# Fitting a minibinder to a DUF5318 protein

This site asks a binder to cover hydrophobic side chains while also satisfying the charges and backbone groups that lie among them. Burying a greasy surface is generally favorable, but a polar group that loses its water needs a new partner.

The target is a DUF5318 domain-containing protein from Actinomycetota, and the binder is a helical minibinder of 88 residues. Every structure and outcome here is a computed prediction, not a laboratory measurement.

Target sequence: MDYRLLREATLAGVRAGRIPRSDACDAHPELLRAARSYSEKTAEPCPLCGEGLLALVRYVFGPRLPPSGRCVATTGDWERIRRRKGDFTCYVVEVCPDCSWNHLRSRFGVAGCG

Starting binder: QSAMARFEKEFPLVLRPYLPSRAYNIFLIMMDTLKQNGYGEEDFLKDMKGFDVDNVNPDNVMEGYEKMKKVMKKHLPEQFELFMELLQ

Backbone model:
């Protein structure tokens, strides 16, 4: 699943003044830390500030994981998820480390053990 | 299209100006999680009784948001509690 239409509506609202920039650029400090040190780096410029490059932070939900999700970034993280029994869902959040822009980008299923 | 499917497309668009991204992203995740846990049209119509799900607008969207939070708490109580803590 892909959040592109909702993401573009958010951007349009910020640019038109319907959404305060502070409401869109409000990434939690833990999310910013993950964006800087536990994420996939991209070459995509931030759609609002144009200065920062977007980082992709991934949270996995599923059986025997924290209800708030588990942040994953490395091959080892993914191997630990795949060894678990059950079905998992990964949410991908794009984050600008410079201005704190953040929005859901996508989600996908991850099959565990089996 | 079902009433739930139309609501899922329209409600987030009307809601967006009234929430910071943290709350908005969590709301989107929770709506999706309800569906993955088998939440469907019959549950939706029952839970949203009294709210005009086919005419979401700026005057009623926050009422709809509060109602949807109650739905999420009812069906996903542990996850709802943790997410509400993250909004504080």
């Amino acid at each position: 699943m892909d959040y592109r239409l909702l993401r573009e509506a958010t951007l349009a609202g910020v640019r038109a003044g319907r959404i305060p920039r502070s409401d869109a650029c409000d990434a939690h400090p833990e999310l910013l830390r993950a964006a800087r040190s536990y994420s996939e780096k991209t070459a995509e410029p931030c759609p609002l500030c144009g200065e920062g490059l977007l980082a992709l932070v991934r949270y996995v939900f599923g059986p025997r994981l924290p209800p708030s999700g588990r942040c994953v970034a490395t091959t080892g993280d993914w191997e630990r998820i795949r060894r678990r029994k059950g079905d998992f869902t990964c949410y991908v959040v794009e984050v600008c480390p410079d201005c704190s822009w953040n929005h859901l980008r996508s989600r996908f299923g991850v099959a565990g053990c089996g | 299209q079902s009433a739930m499917a139309r609501f899922e497309k329209e409600f987030p668009l009307v809601l967006r100006p009234y929430l910071p991204s943290r709350a908005y992203n969590i709301f989107l995740i929770m709506m999706d999680t309800l569906k993955q846990n088998g939440y469907g049209e019959e549950d939706f119509l029952k839970d949203m009784k009294g709210f005009d799900v086919d005419n979401v607008n700026p005057d009623n969207v926050m009422e709809g948001y509060e109602k949807m939070k109650k739905v999420m708490k009812k069906h996903l109580p542990e996850q709802f509690e943790l997410f509400m803590e993250l909004l504080q």

The binder's helix 1 lies against target Leu6 and Thr10, its helix 2 runs from target Asp23 across the strands bearing Leu104 and Tyr91, and its helix 5 meets target Phe61 and Pro67. Each step edits the current lead, the best design so far, which at first is the starting binder.

## Helix 2 and the stretch leading into it

Step 1. What's the likely effect of P17L/D32H?

Prediction: Likely a loss in binding, so the starting design stays. Binder Asp32 makes a salt bridge with target Arg107 and a hydrogen bond with Tyr91, while binder Pro17 only grazes target Arg18 and Ile19. The variant cannot be placed reliably on the target. A mostly neutral histidine would give up the salt bridge, though either edit could be responsible.

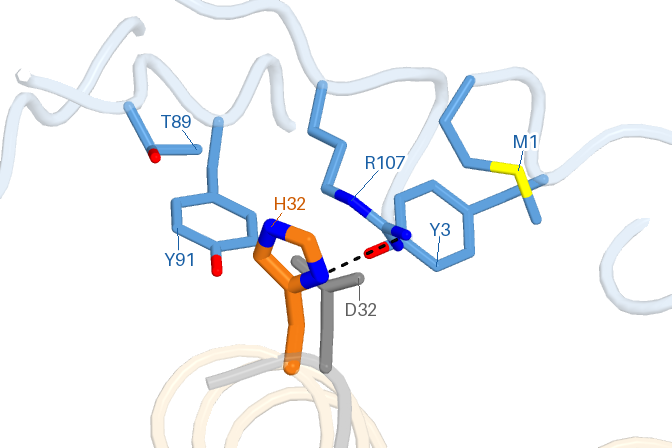
D32H near target Tyr91 and Arg107, with the old side chain gray, the new one orange and target residues blue. These views use one predicted model apiece and draw its polar contacts as dashes; a bond that most other predictions lack is treated as absent in the text.

Step 2. Is L19P/R22E predicted to improve on the current lead?

Prediction: No, it is a large setback. In the lead, binder Arg22 rests against target Asp26 and His28, and binder Leu19 brushes target Asp23. No dependable arrangement emerges for the variant. Glutamate may repel Asp26, and proline may distort the binder's loop, but the effects cannot be separated.

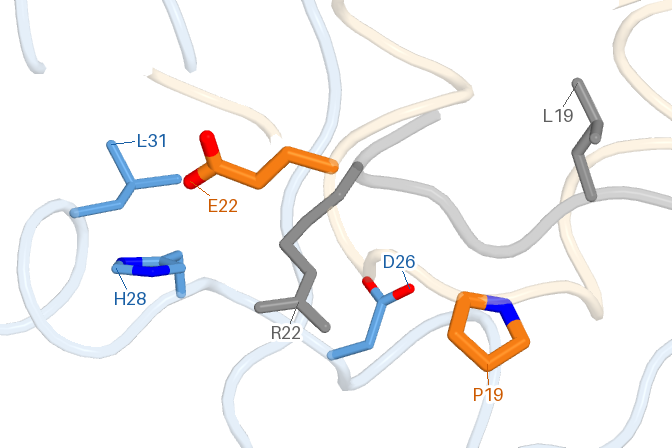
L19P/R22E with target Asp26, His28 and Leu31.

Step 3. Is P17K/Q36E at least as good as the current lead?

Prediction: No, it falls short. Binder Gln36 hydrogen-bonds to target Thr89 and Tyr91. Glutamate would put a negative charge there, which can be costly to shield from water. The variant's placement is uncertain, however, and the lysine could also be the cause.

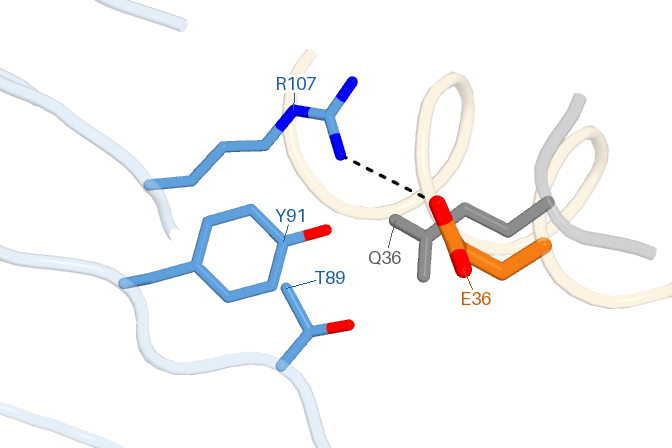
Q36E with target Thr89, Tyr91 and Arg107.

Step 4. Does I29W enhance binding?

Prediction: No, it greatly reduces predicted binding. Binder Ile29 nestles against target Tyr91 and Leu104. The variant has no trustworthy fit to inspect, but tryptophan's broad, rigid ring is plausibly too large for a space that suits a compact, branched side chain.

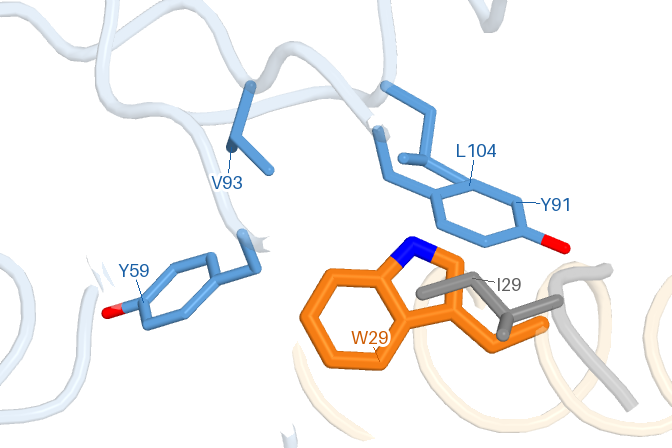
I29W among target Tyr59, Tyr91, Val93 and Leu104.

Step 5. If P12Y/S21W were built, would it beat the current lead?

Prediction: Probably not; it would fall far short. Binder Pro12 touches target Leu6. Binder Ser21 sits close to the target chain, hydrogen-bonding to the backbone of Asp23 and, through its own backbone, to Asp26. Tryptophan could pry this junction apart, although the variant has no reliable position and the tyrosine may contribute.

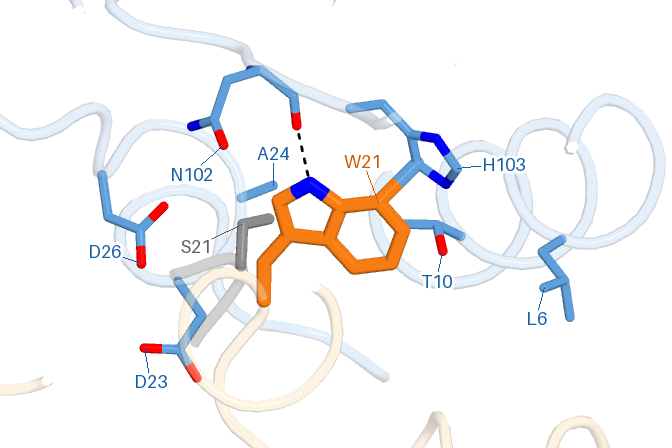
S21W beside target Asp23, Ala24, Asp26 and Asn102.

## Helices 2 and 5 against the target's strands and loops

Step 6. Does Q36R/L82K disrupt association with the target?

Prediction: No, modelled association is strongly promoted, and this variant becomes the current lead. Binder Arg36 keeps glutamine's hydrogen bonds to target Thr89 and Tyr91 and adds packing against Thr89, despite approaching the target's positively charged Arg107. Binder Lys82 lies against target Pro67, as leucine did. These modest changes do not explain so large a gain, and neither edit can take the credit alone.

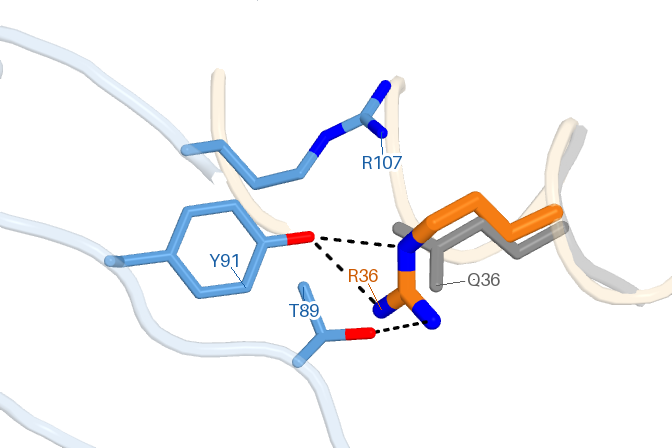
Q36R with target Thr89, Tyr91 and Arg107.

Step 7. What's the likely effect of S21M/E78W?

Prediction: Likely a large loss in binding, so neither edit is kept. Binder Met21 retains its backbone hydrogen bonds and reaches target Thr10 and His103, but loses serine's bond to the backbone of target Asn102. Neighboring binder Arg22 loses its bond to the backbone of target Asp26. Binder Trp78 touches target Pro67, as glutamate did. Like step 5, this suggests that position 21 favors a small polar residue, though both steps include a second edit.

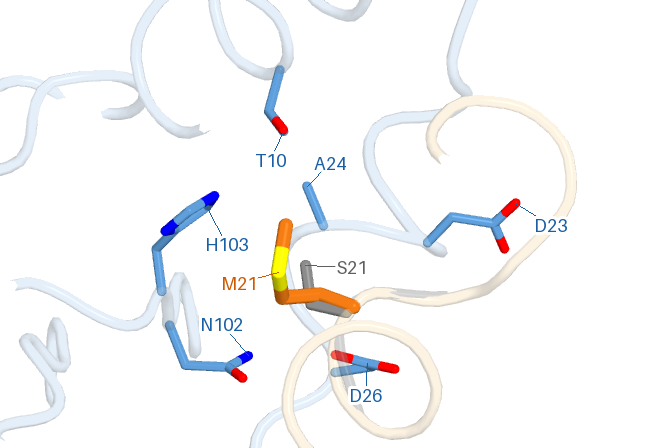
S21M among target Thr10, Asp23, Asn102 and His103.

Step 8. Is T33Q predicted to be an improvement on the current lead?

Prediction: Yes, and it joins Q36R/L82K in the new lead. Binder Thr33 hardly reaches target Tyr91, whereas the longer glutamine hydrogen-bonds to it and lies against both its ring and that of Phe61. Binder Ile29 also gains contact with Phe61, while binder Arg36 lets go of target Thr89 and Tyr91. Glutamine seems to suit this spot because it can cover aromatic surface and also partner the tyrosine hydroxyl.

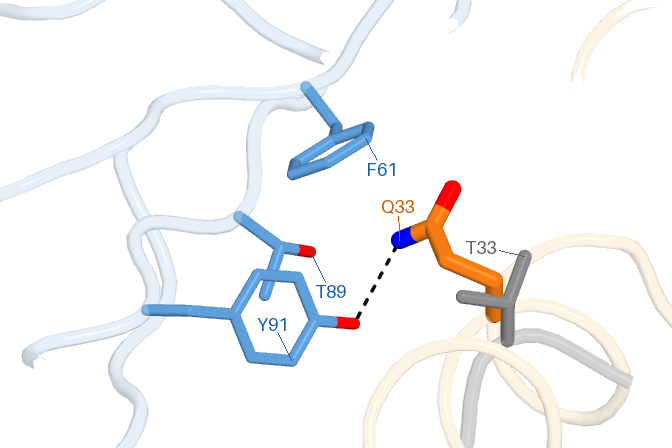
T33Q with target Phe61, Thr89 and Tyr91.

Step 9. Does K82Y clear the bar set by the current lead?

Prediction: Yes, it roughly matches the lead, which keeps Lys82. Tyrosine preserves the contact with target Pro67 and adds Ser68. Elsewhere, binder Gln79 loses its hydrogen bond to the Pro67 backbone, and binder Ile29 and Phe83 lose some packing. The gains and losses may simply cancel.

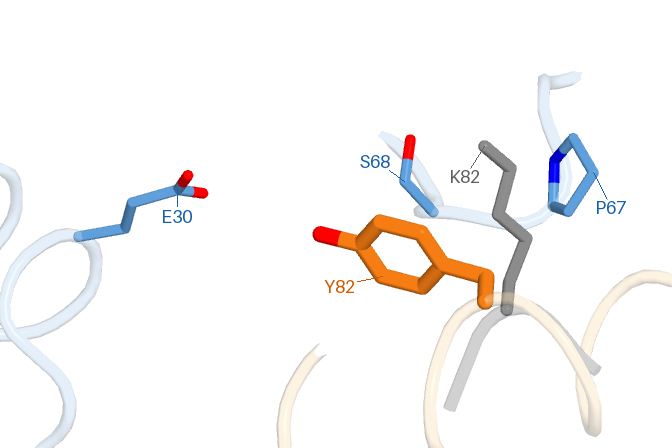
K82Y beside target Pro67 and Ser68.

## Helix 1 and the middle of helix 2

Step 10. Does R16M enhance binding to the target?

Prediction: No, it is expected to reduce binding, so Arg16 stays. The binder's arginine both touches and hydrogen-bonds to target Thr10. Methionine spreads over target Ala9, Thr10 and Ile19 but gives up that bond, and the wider hydrophobic contact apparently does not compensate.

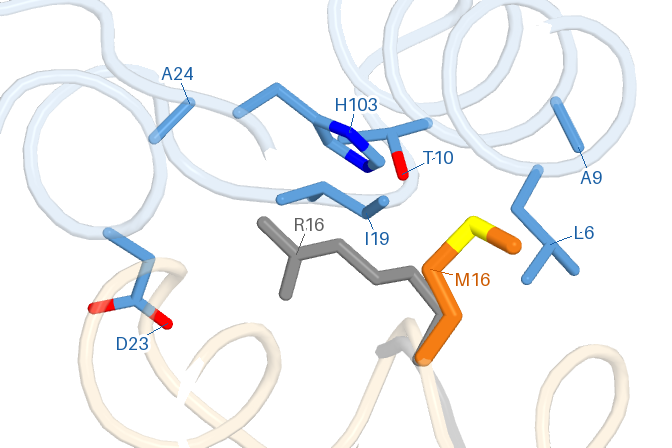
R16M near target Ala9, Thr10 and Ile19.

Step 11. Assuming I29Y were built, would it outdo the current lead?

Prediction: Probably not; it would trail far behind. Binder Ile29 fits against target Phe61, Tyr91 and Leu104, and of these tyrosine keeps only Tyr91. Binder Gln33 also loses touch with Phe61. As with tryptophan, a large aromatic ring appears to be a poor shape for this patch.

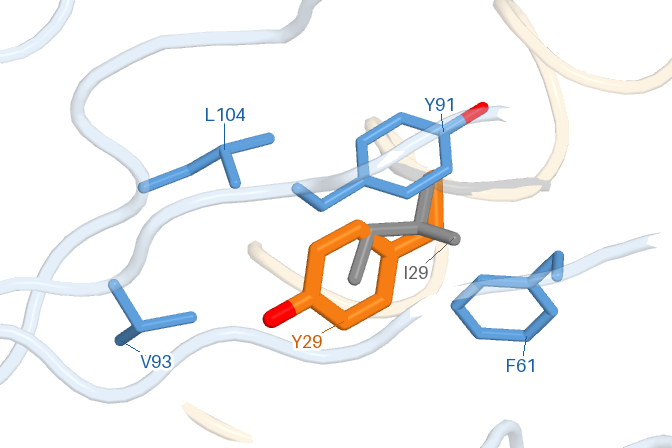
I29Y among target Phe61, Tyr91, Val93 and Leu104.

Step 12. Does D32I disrupt the binder's association with the target?

Prediction: Yes, computed association is severely disrupted. Isoleucine still rests against target Tyr91 and Arg107, but cannot make aspartate's hydrogen bond or salt bridge with them. This single edit supports what step 1 suggests: binder position 32 benefits from a negatively charged partner for Arg107, and filling the space is not enough.

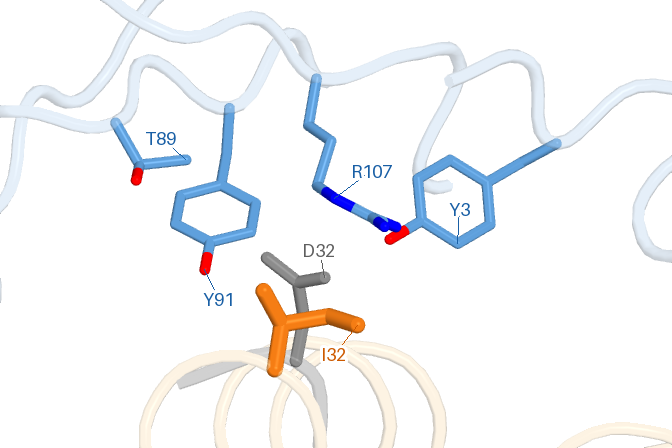
D32I beside target Tyr91 and Arg107.

## Helix 5 and the later turns of helix 2

Step 13. What's the likely effect of I29G/L86Q?

Prediction: Likely a large loss in binding. Glycine removes the binder side chain that covers target Phe61, Tyr91 and Leu104, and it tends to loosen helices. Binder Leu86 only skims target His28 and Ser68. Glycine is therefore the more plausible cause, but the edits come together and the variant's placement is unresolved.

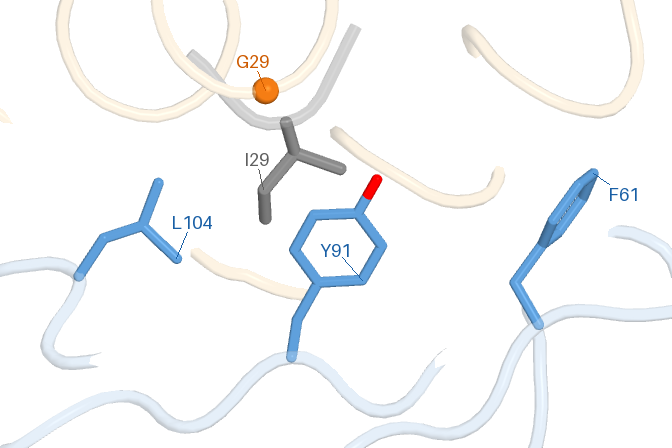
I29G with target Phe61, Tyr91 and Leu104.

Step 14. Is Q79W predicted to improve on the current lead?

Prediction: No, it is a setback. Binder Gln79 lies against target Pro67 and hydrogen-bonds to its backbone. Tryptophan keeps the packing and reaches target Phe61, but loses the bond. As at binder position 16, extra hydrophobic contact seems a poor trade for a well-placed polar interaction.

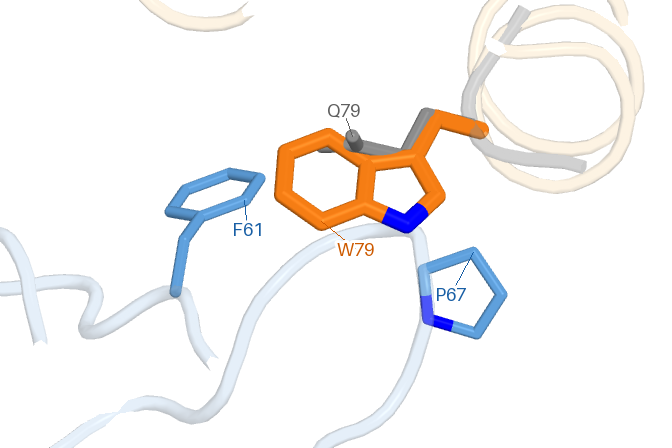
Q79W beside target Phe61 and Pro67.

Step 15. Is R36S at least as good as the current lead?

Prediction: Yes, it is about even, and the lead is unchanged. Binder Arg36 sits near the like charge of target Arg107, whereas serine hydrogen-bonds to that residue. The exchange looks favorable yet brings no clear gain, so the contacts alone do not account for the result.

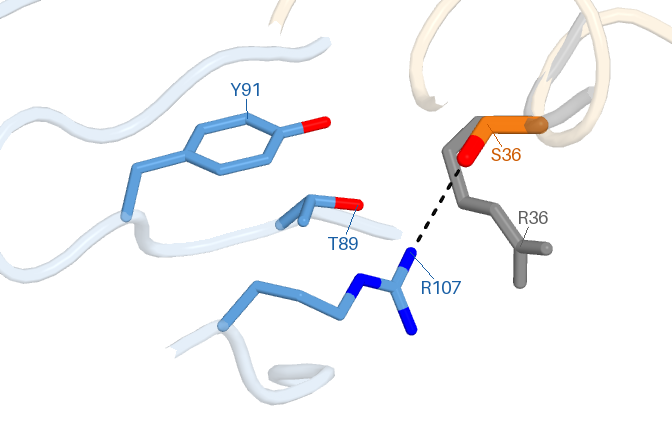
R36S with target Thr89, Tyr91 and Arg107.

Step 16. Does R36Q enhance binding?

Prediction: No, modelled binding is essentially unaltered, and binder Arg36 stays. Restoring glutamine removes the like-charge pairing and leaves only faint contact with target Thr89, Tyr91 and Arg107. Arginine thus appears dispensable here. That might point to L82K as the useful edit in step 6, but binder Gln33 has since changed how position 36 meets the target, so the question remains open.

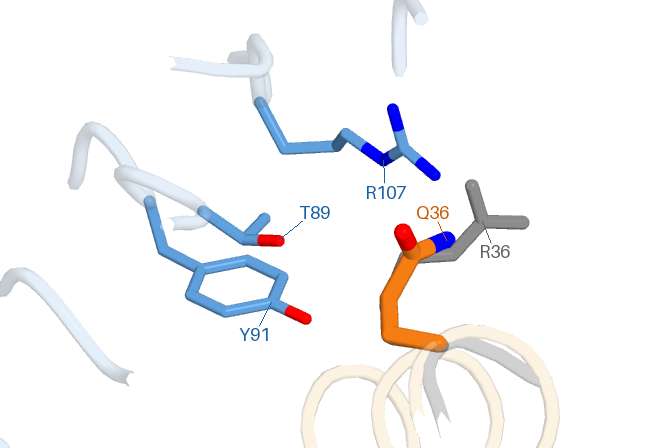
R36Q with target Thr89, Tyr91 and Arg107.

## The whole interface

The best design overall carries T33Q/Q36R/L82K. It is predicted to bind far better than the starting binder, and its interface is modelled with confidence.

Final binder: QSAMARFEKEFPLVLRPYLPSRAYNIFLIMMDQLKRNGYGEEDFLKDMKGFDVDNVNPDNVMEGYEKMKKVMKKHLPEQFEKFMELLQ

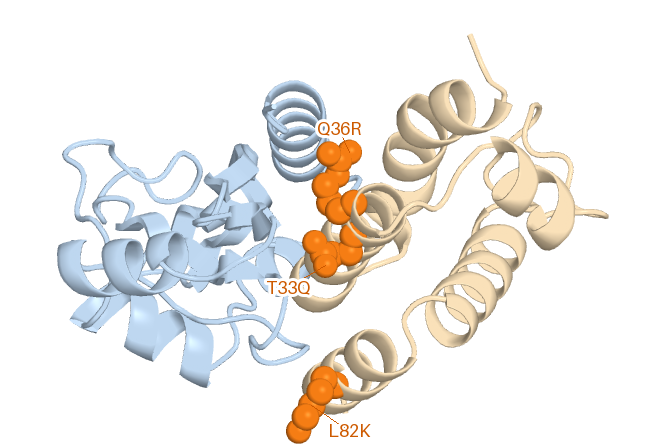
The final complex, with the target pale blue, the binder pale orange and the side chains changed by T33Q/Q36R/L82K as orange spheres.

What does this target want from a binder?

The predictions favor an interface carried mainly by binder helix 2. Position 29 does best with a medium-sized hydrophobic side chain, isoleucine, against target Phe61, Tyr91 and Leu104. Position 32 favors aspartate opposite target Arg107, and position 33 a glutamine long enough to hydrogen-bond to target Tyr91. At the start of the helix, a small Ser21 and a positive Arg22 seem to suit the target around Asp23 and Asp26, though that evidence comes from paired edits.

On the flanks, the predictions favor the hydrogen-bond donors Arg16 and Gln79, facing target Thr10 and the Pro67 backbone respectively. Other binder positions are more forgiving in the final design: arginine, serine and glutamine fare alike at 36, as do lysine and tyrosine at 82.

The changes to avoid are large aromatics at 29, probably glycine there and bulk at 21, and hydrophobic replacements for the polar contacts at 16, 32 and 79.